Nanobody changes at the surface of a bacterial cohesin domain

The nanobody covers a patch of strands and loops on a bacterial cohesin domain-containing protein, where hydrophobic side chains lie among polar and charged ones. All structures and binding effects described here come from computation, not measurement.

Target sequence: MGPNDAELVRVYTRNPGGAIADVTFPFNQNIEIVVEAEAGSAIFGSGAGFEVGVVVRDLTDNTIIPTTGAIADSLSAGAWSTQSTQFTFTISSADLGAAKENHIVEVIAFLRVRVADPDVSFARSPLFMITRP

Starting nanobody: QVQLQESGGGLVQPGGSLRLSCAASGRIYNILFWSWFRQAPGKEREFVAVARKGGEEDFYADSVQGRFTVSRDDAKNTVYLQMNSLKPEDTAVYYCAIVEGDYDGEVETYWGQGTQVTVSA

A model of the two together, with the target as the first chain:
Amino acid sequence: MGPNDAELVRVYTRNPGGAIADVTFPFNQNIEIVVEAEAGSAIFGSGAGFEVGVVVRDLTDNTIIPTTGAIADSLSAGAWSTQSTQFTFTISSADLGAAKENHIVEVIAFLRVRVADPDVSFARSPLFMITRP
Amino acid sequence: QVQLQESGGGLVQPGGSLRLSCAASGRIYNILFWSWFRQAPGKEREFVAVARKGGEEDFYADSVQGRFTVSRDDAKNTVYLQMNSLKPEDTAVYYCAIVEGDYDGEVETYWGQGTQVTVSA
Repeated sequence: MGPNDAELVRVYTRNPGGAIADVTFPFNQNIEIVVEAEAGSAIFGSGAGFEVGVVVRDLTDNTIIPTTGAIADSLSAGAWSTQSTQFTFTISSADLGAAKENHIVEVIAFLRVRVADPDVSFARSPLFMITRP
Repeated sequence: QVQLQESGGGLVQPGGSLRLSCAASGRIYNILFWSWFRQAPGKEREFVAVARKGGEEDFYADSVQGRFTVSRDDAKNTVYLQMNSLKPEDTAVYYCAIVEGDYDGEVETYWGQGTQVTVSA
């Protein structure tokens, strides 16, 4: 990654407060989505605006599962205060339930950075499954 | 790195049967689940079946329940999809996917290139 680049490095899912990635989650608990990003020194120091968000696709029924909303801020301030950082999004158990049991799900994350030559970065999570408690 | 090789597709008459295979090779540590998806021309990819590690009950899309059976051979790192009572609406490219975990706590998904199944009168 060059000094004028910002990109998503990794997207994964975990149990709330968990230390490591997981790919099976009971439908009665929230799921955390972790999006890791990196910015080169030049773009980070520029203070450019950014937006990071996720779209959660239920591949079993071809629907979208709601999450916490996108994060928008400036590089080197607020939500992105170091060159390597992470963002957390949440799937609420209220948006899951028994109807999602055995469903296969994927997260698609995006990063937009507002620079003279607009750039978008995407990353996908591993597939994960919603299970019964 | 894991590579998936699908096979067993072909042309079959309505009411016929096919058995698809998906063999995983490369650096395989721990396959957590196997899944089958399919995509017909002009349609979105749709879920077909999933098999979990450890003998948990397999799960099927409503459209194939009772006609398709997923099974696995862990010694060969291979999953199968037995497709019986095939209908023209089963015509699609069938894809397998696996979710694999490693010692570092990383998880990855791998997709096969697909195998064509055509059911025509």

Numbering runs sequentially along each chain, not by an antibody scheme. Every change is in the binder, and each design is made from and compared with the working design, the best so far.

1. R52 in CDR2 lies against target M129, and G105 in CDR3 grazes target A21. What is the predicted consequence of R52M/G105I? Probably weaker engagement, so the starting sequence stays. M52 still meets M129, and the backbone of I105 hydrogen bonds to target R10. Losing arginine's polar tip may cost more than that bond returns, though either change could be responsible.

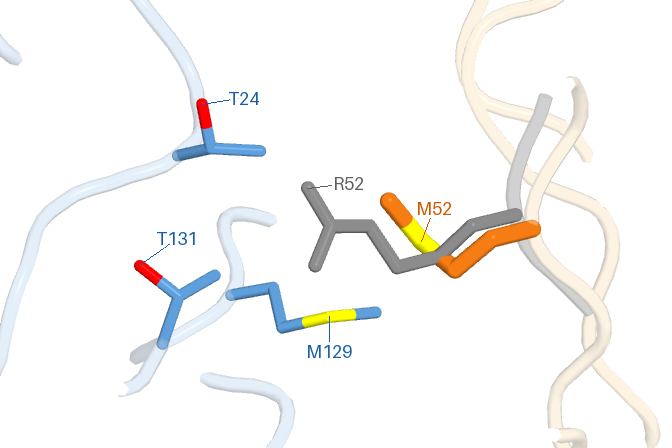
R52M near target T24, M129 and T131, with the old side chain gray, the new one orange and target residues blue. Only one of the repeated predictions is pictured each time, with dashes for its possible hydrogen bonds; the discussion ignores those that don't recur across predictions.

2. F59 in CDR2 rests on target N102, and V99 in CDR3 on target V23 and L127. Is F59L/V99H a predicted gain, loss or neutral step? A large loss, and it is dropped. The model cannot place this binder reliably, so its contacts are unknown. A bulkier, polar histidine may fit poorly beside those aliphatic side chains, but the loss of the ring at 59 could also matter.

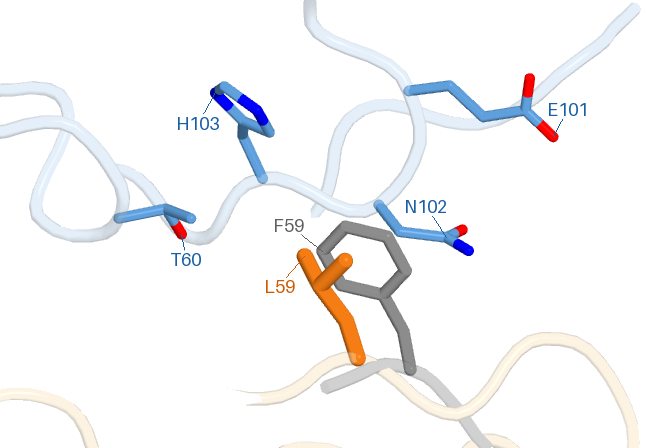
F59L near target T60, E101, N102 and H103.

3. S35 in CDR1 has no lasting target contact, while G105 grazes target A21. Is S35G/G105A predicted to bind more strongly? No, it appears to bind far more weakly and is discarded. A105 reaches target I20, framework F37 picks up target L127, and G35 stays out of contact. These contacts do not explain the drop; glycine at 35 may loosen the binder's own structure.

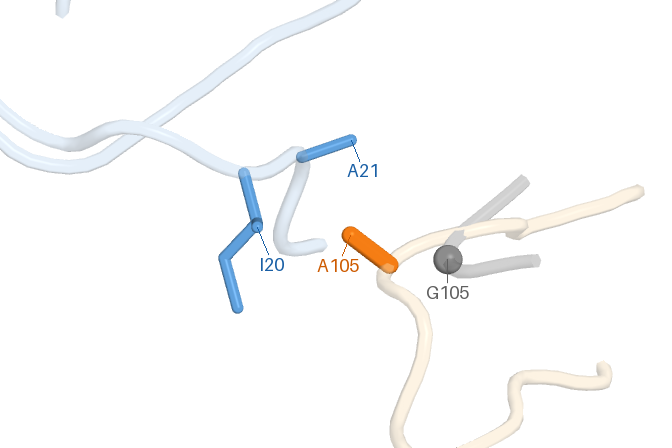
G105A near target I20 and A21.

4. F33 in CDR1 nestles among target I104, L127, F128 and M129, and F59 meets target N102. Would F33Y/F59Y be worth keeping? No, predicted binding declines sharply. Y33 trades its hydrophobic contact with L127 for hydrogen bonds to the backbone of L127 and F128, while Y59 stays on N102. Fitting a hydroxyl into the greasy site at 33 may be costly, although Y59 could share the blame.

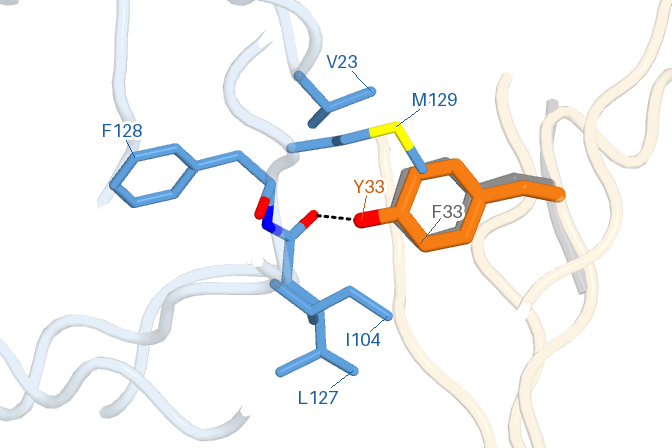
F33Y near target V23, I104, L127, F128 and M129.

5. V99 sits against target V23 and L127, and E108 in CDR3 only skims target P126. Can I order V99Y/E108W without worrying about losing binding? No, predicted binding drops steeply, and the pair is set aside. No trustworthy binding geometry emerges. As with histidine, a ring at 99 may be too large, though the tryptophan's effect cannot be separated out.

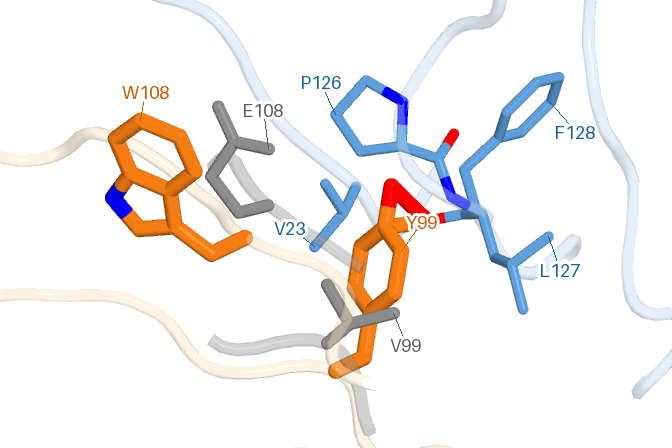
V99Y/E108W near target V23, P126, L127 and F128.

6. With R52 against target M129 and G105 just reaching target A21, how does R52M/G105Q compare with the working design? It is predicted to underperform and is not kept. M52 retains M129, and Q105 brushes target R10. Both designs with R52M fall behind, casting suspicion on methionine, but both also replace G105.

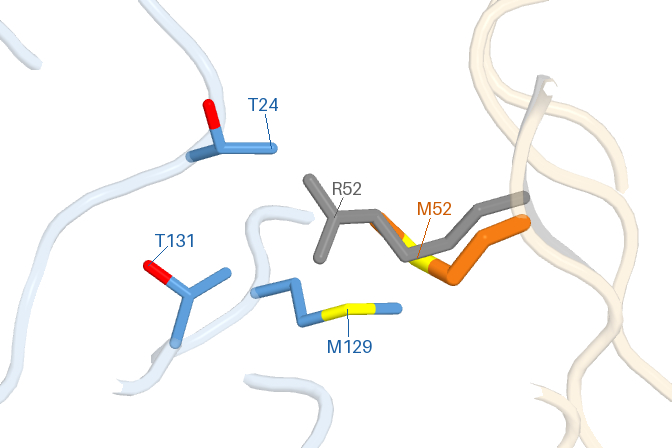
R52M near target T24, M129 and T131.

7. G55 in CDR2 makes no regular target contact, and V99 touches target V23 and L127. What should G55Q/V99T do to engagement? It probably strengthens it, and this becomes the working design. T99 keeps only V23, and Q55 stays clear of the target. Elsewhere, binder F37 gains target L127, R52 gains target T131, and T109 gains target P126. Threonine is about valine's size, so the benefit may come from a subtle reseating, with neither change clearly responsible.

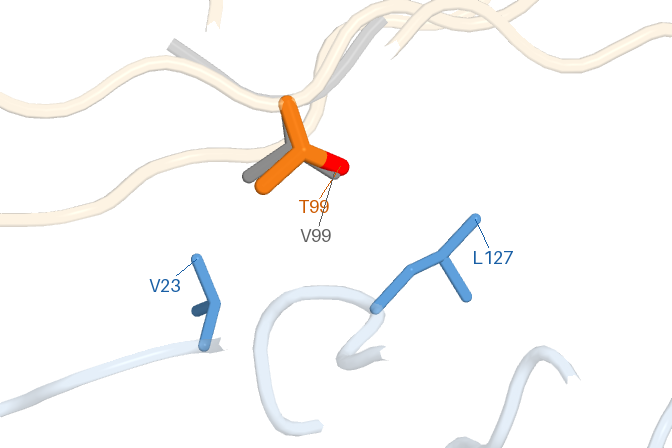
V99T near target V23 and L127.

8. R52 now spans target M129 and T131, and E106 in CDR3 forms a salt bridge with target R10. Is R52I/E106W a gain, a loss or neutral? A predicted loss, so it is left behind. I52 holds only M129, and W106 scarcely reaches R10. Both positions exchange charge for a hydrophobic side chain, which may suit these polar neighbors poorly.

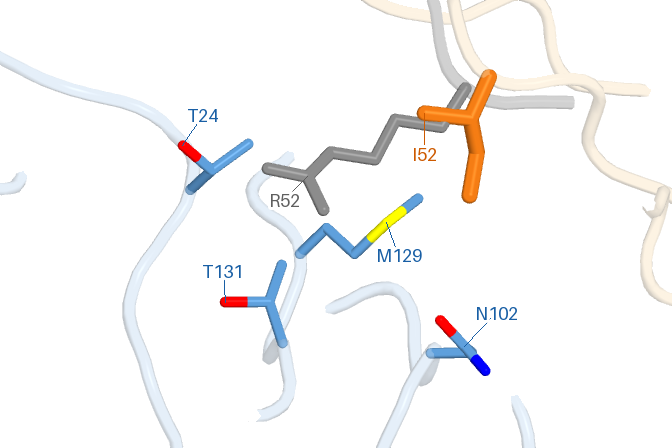
R52I near target T24, N102, M129 and T131.

9. S35 now lightly touches target I104 and L127, while E106 pairs with target R10. Is S35G/E106T predicted to bind more strongly? No, it appears much weaker and is not adopted. G35 loses those light contacts, and T106 only grazes R10, without a salt bridge. S35G has now accompanied two large losses, suggesting that serine supports the binding surface, though it is never changed alone.

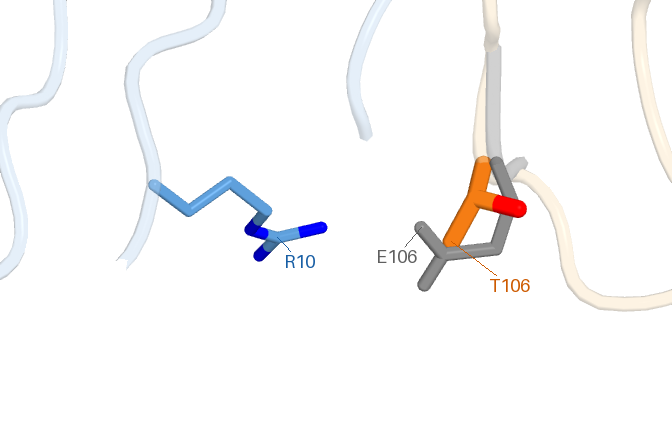
E106T near target R10.

10. In CDR3, V107 covers target A21, V23 and P126, while T109 lies against target P126 and L127 and hydrogen bonds to the L127 backbone. Would V107P/T109S be worth keeping? Yes, predicted binding improves, making this the working design. P107 keeps A21 and V23, and S109 preserves threonine's contacts. Binder T99 gains a hydrogen bond to the L127 backbone, the backbone of framework R45 bonds to target N62, and framework W111 reaches target L59, while F37 loses L127. Proline's rigidity and serine's smaller size may together settle the loop more favorably.

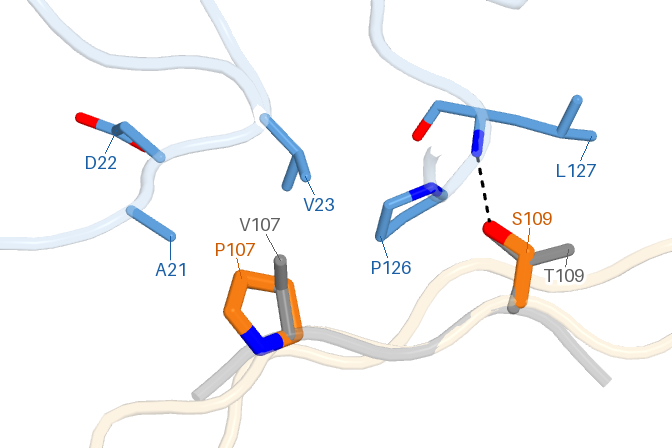
V107P/T109S near target A21, D22, V23, P126 and L127.

11. F33 contacts target I104, L127, F128 and M129, whereas D58 in CDR2 has no steady partner. Can I order F33L/D58A without losing binding? Yes, predicted binding holds steady, though the working design stays. L33 touches target V23, F128 and M129, binder L32 also reaches V23, and framework F47 picks up I104. These neighbors may compensate for the smaller, still hydrophobic side chain.

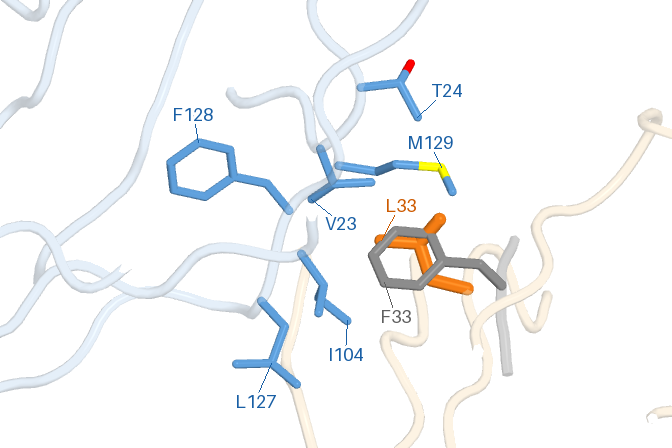
F33L near target V23, T24, I104, L127, F128 and M129.

12. R52 lies along target M129 and T131, and G54 in CDR2 makes no consistent contact. How does R52N/G54I compare with the working design? It probably matches it and is not carried forward. N52 keeps M129, and I54 meets target T24. Binder Q55 now touches T131 and hydrogen bonds to target E101 and N102, while W111 loses target L59. The gains and losses may simply cancel.

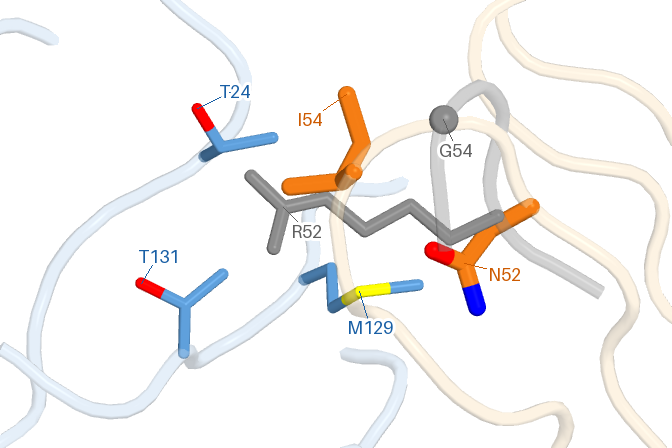
R52N/G54I near target T24, M129 and T131.

13. E106 lies against target R10 and forms a salt bridge with it, while E108 skims target P126. What is the predicted consequence of E106I/E108N? Probably no change in engagement, so the working design stands. I106 and N108 only brush those same partners. The salt bridge thus seems dispensable here, and its loss is an unconvincing sole explanation for designs 8 and 9.

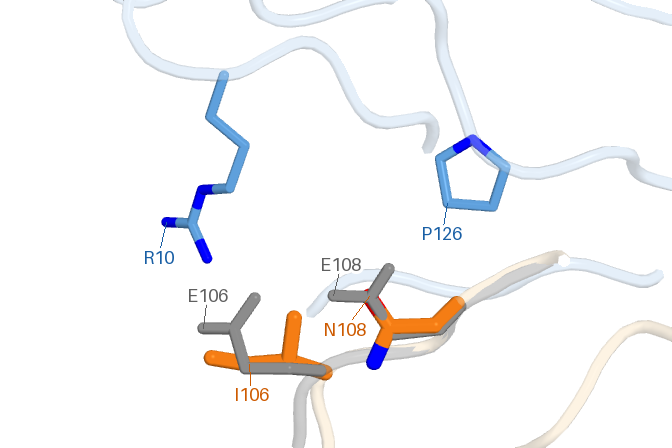
E106I/E108N near target R10 and P126.

14. T99 touches target V23 and hydrogen bonds to the target L127 backbone, while D102 in CDR3 has no stable contact. Is T99V/D102N a gain, a loss or neutral? Neutral by prediction, and it is not kept. V99 replaces the hydrogen bond with hydrophobic contact to L127, and N102 of the binder remains unengaged. F47 gains target I104, and R52 loses target T131. Compact size seems to matter more at 99 than the hydroxyl.

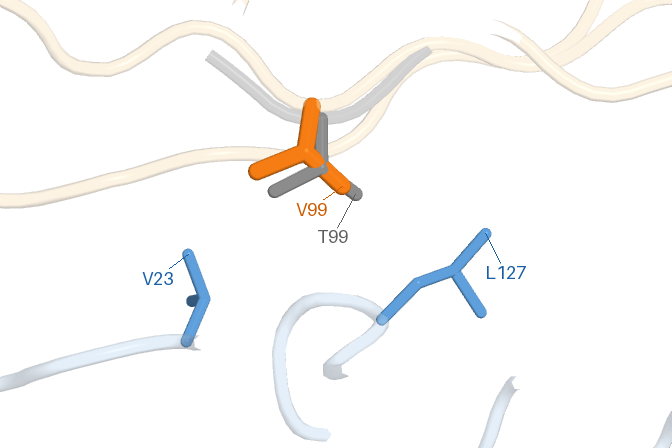
T99V near target V23 and L127.

15. F33 sits among target I104, L127, F128 and M129, and D104 in CDR3 has no regular partner. Is F33L/D104R predicted to bind more strongly? No, it appears comparable, leaving the working design in place. L33 keeps F128 and M129, binder L32 again reaches target V23, and R104 grazes target I20. Position 33 apparently need not be aromatic, and the charge reversal may be too peripheral to matter.

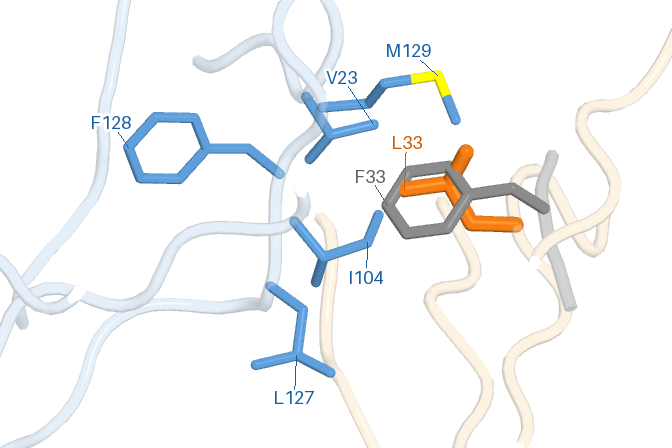
F33L near target V23, I104, L127, F128 and M129.

16. G105 brushes target A21, and P107 rests on target A21 and V23. Would G105R/P107N be worth keeping? Not especially; predicted binding barely changes, so it is passed over. R105 finds no lasting contact, and N107 lies against V23 and target P126. Neither glycine nor proline looks essential, which weakens the case against the earlier changes at 105.

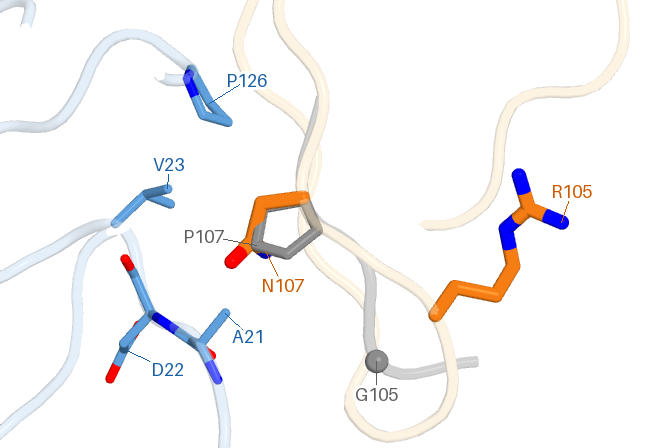
G105R/P107N near target A21, D22, V23 and P126.

17. F59 meets target N102, and E106 pairs with target R10. Can I order F59H/E106D without losing binding? Yes, predicted binding should hold, but the working design is retained. H59 stays against N102, and the shorter D106 still forms the salt bridge. Keeping a similarly sized ring and a negative charge probably preserves the local chemistry.

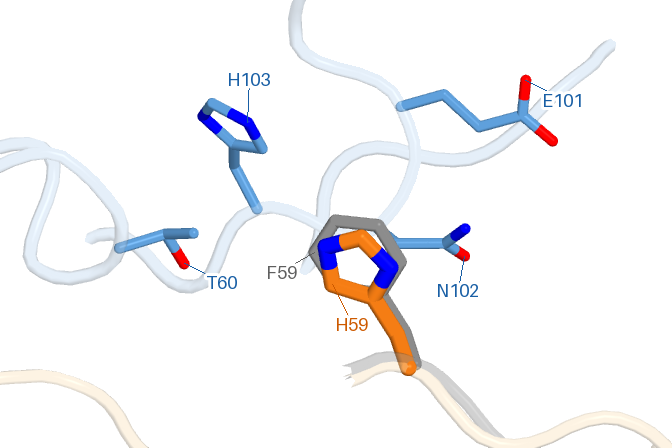
F59H near target T60, E101, N102 and H103.

18. V50 in CDR2 touches target I104 and M129, and R52 touches target M129 and T131. How does V50I/R52K compare with the working design? It is predicted to match it and is not adopted. I50 adds target N102 to its contacts, and K52 keeps M129 and hydrogen bonds to N102 but loses T131. Binder F33 loses target L127. These conservative changes seem to redistribute contacts without net benefit.

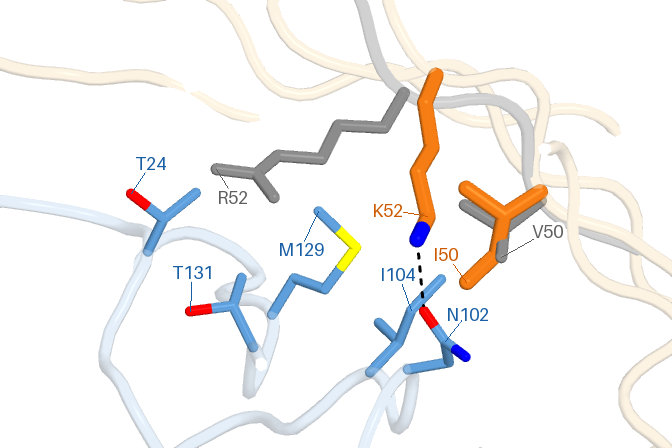
V50I/R52K near target T24, N102, I104, M129 and T131.

The best overall is design 10, carrying G55Q/V99T/V107P/T109S. It has a confidently modelled interface and is predicted to bind far better than the start.

Final nanobody: QVQLQESGGGLVQPGGSLRLSCAASGRIYNILFWSWFRQAPGKEREFVAVARKGQEEDFYADSVQGRFTVSRDDAKNTVYLQMNSLKPEDTAVYYCAITEGDYDGEPESYWGQGTQVTVSA

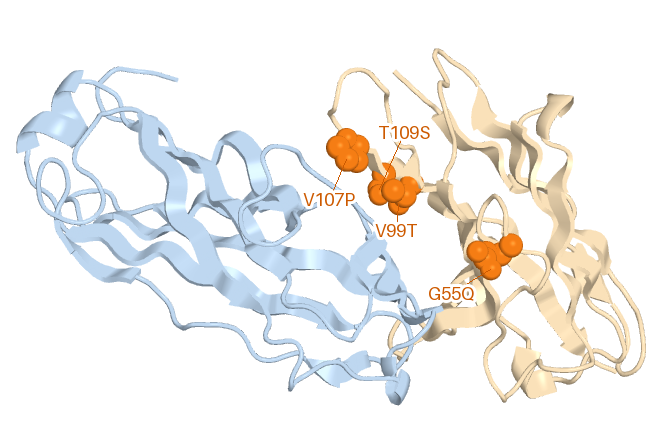
The whole final complex, with the target pale blue, the binder pale orange and side chains that differ from the start as orange spheres.

The predictions favor hydrophobic cover for target L59, I104, L127, F128 and M129, supplied by binder F33, F37, V50 and W111, with leucine tolerated at 33 and isoleucine at 50. Along target A21, V23, P126 and L127, they favor a compact CDR3: threonine or valine at 99, and proline at 107 paired with serine at 109, which hydrogen bonds to the L127 backbone. Position 52 fares best with a polar or basic side chain, and 59 with phenylalanine or histidine against target N102. Binder E44 and E106 form salt bridges with target R57 and R10, although the first is untested and the second appears optional.

The predictions argue against rings at 99, glycine at 35, methionine or isoleucine at 52, and tyrosines at 33 and 59 together. Every design changes two positions, so these cautions remain inferences, and added contacts alone do not assure better predicted binding.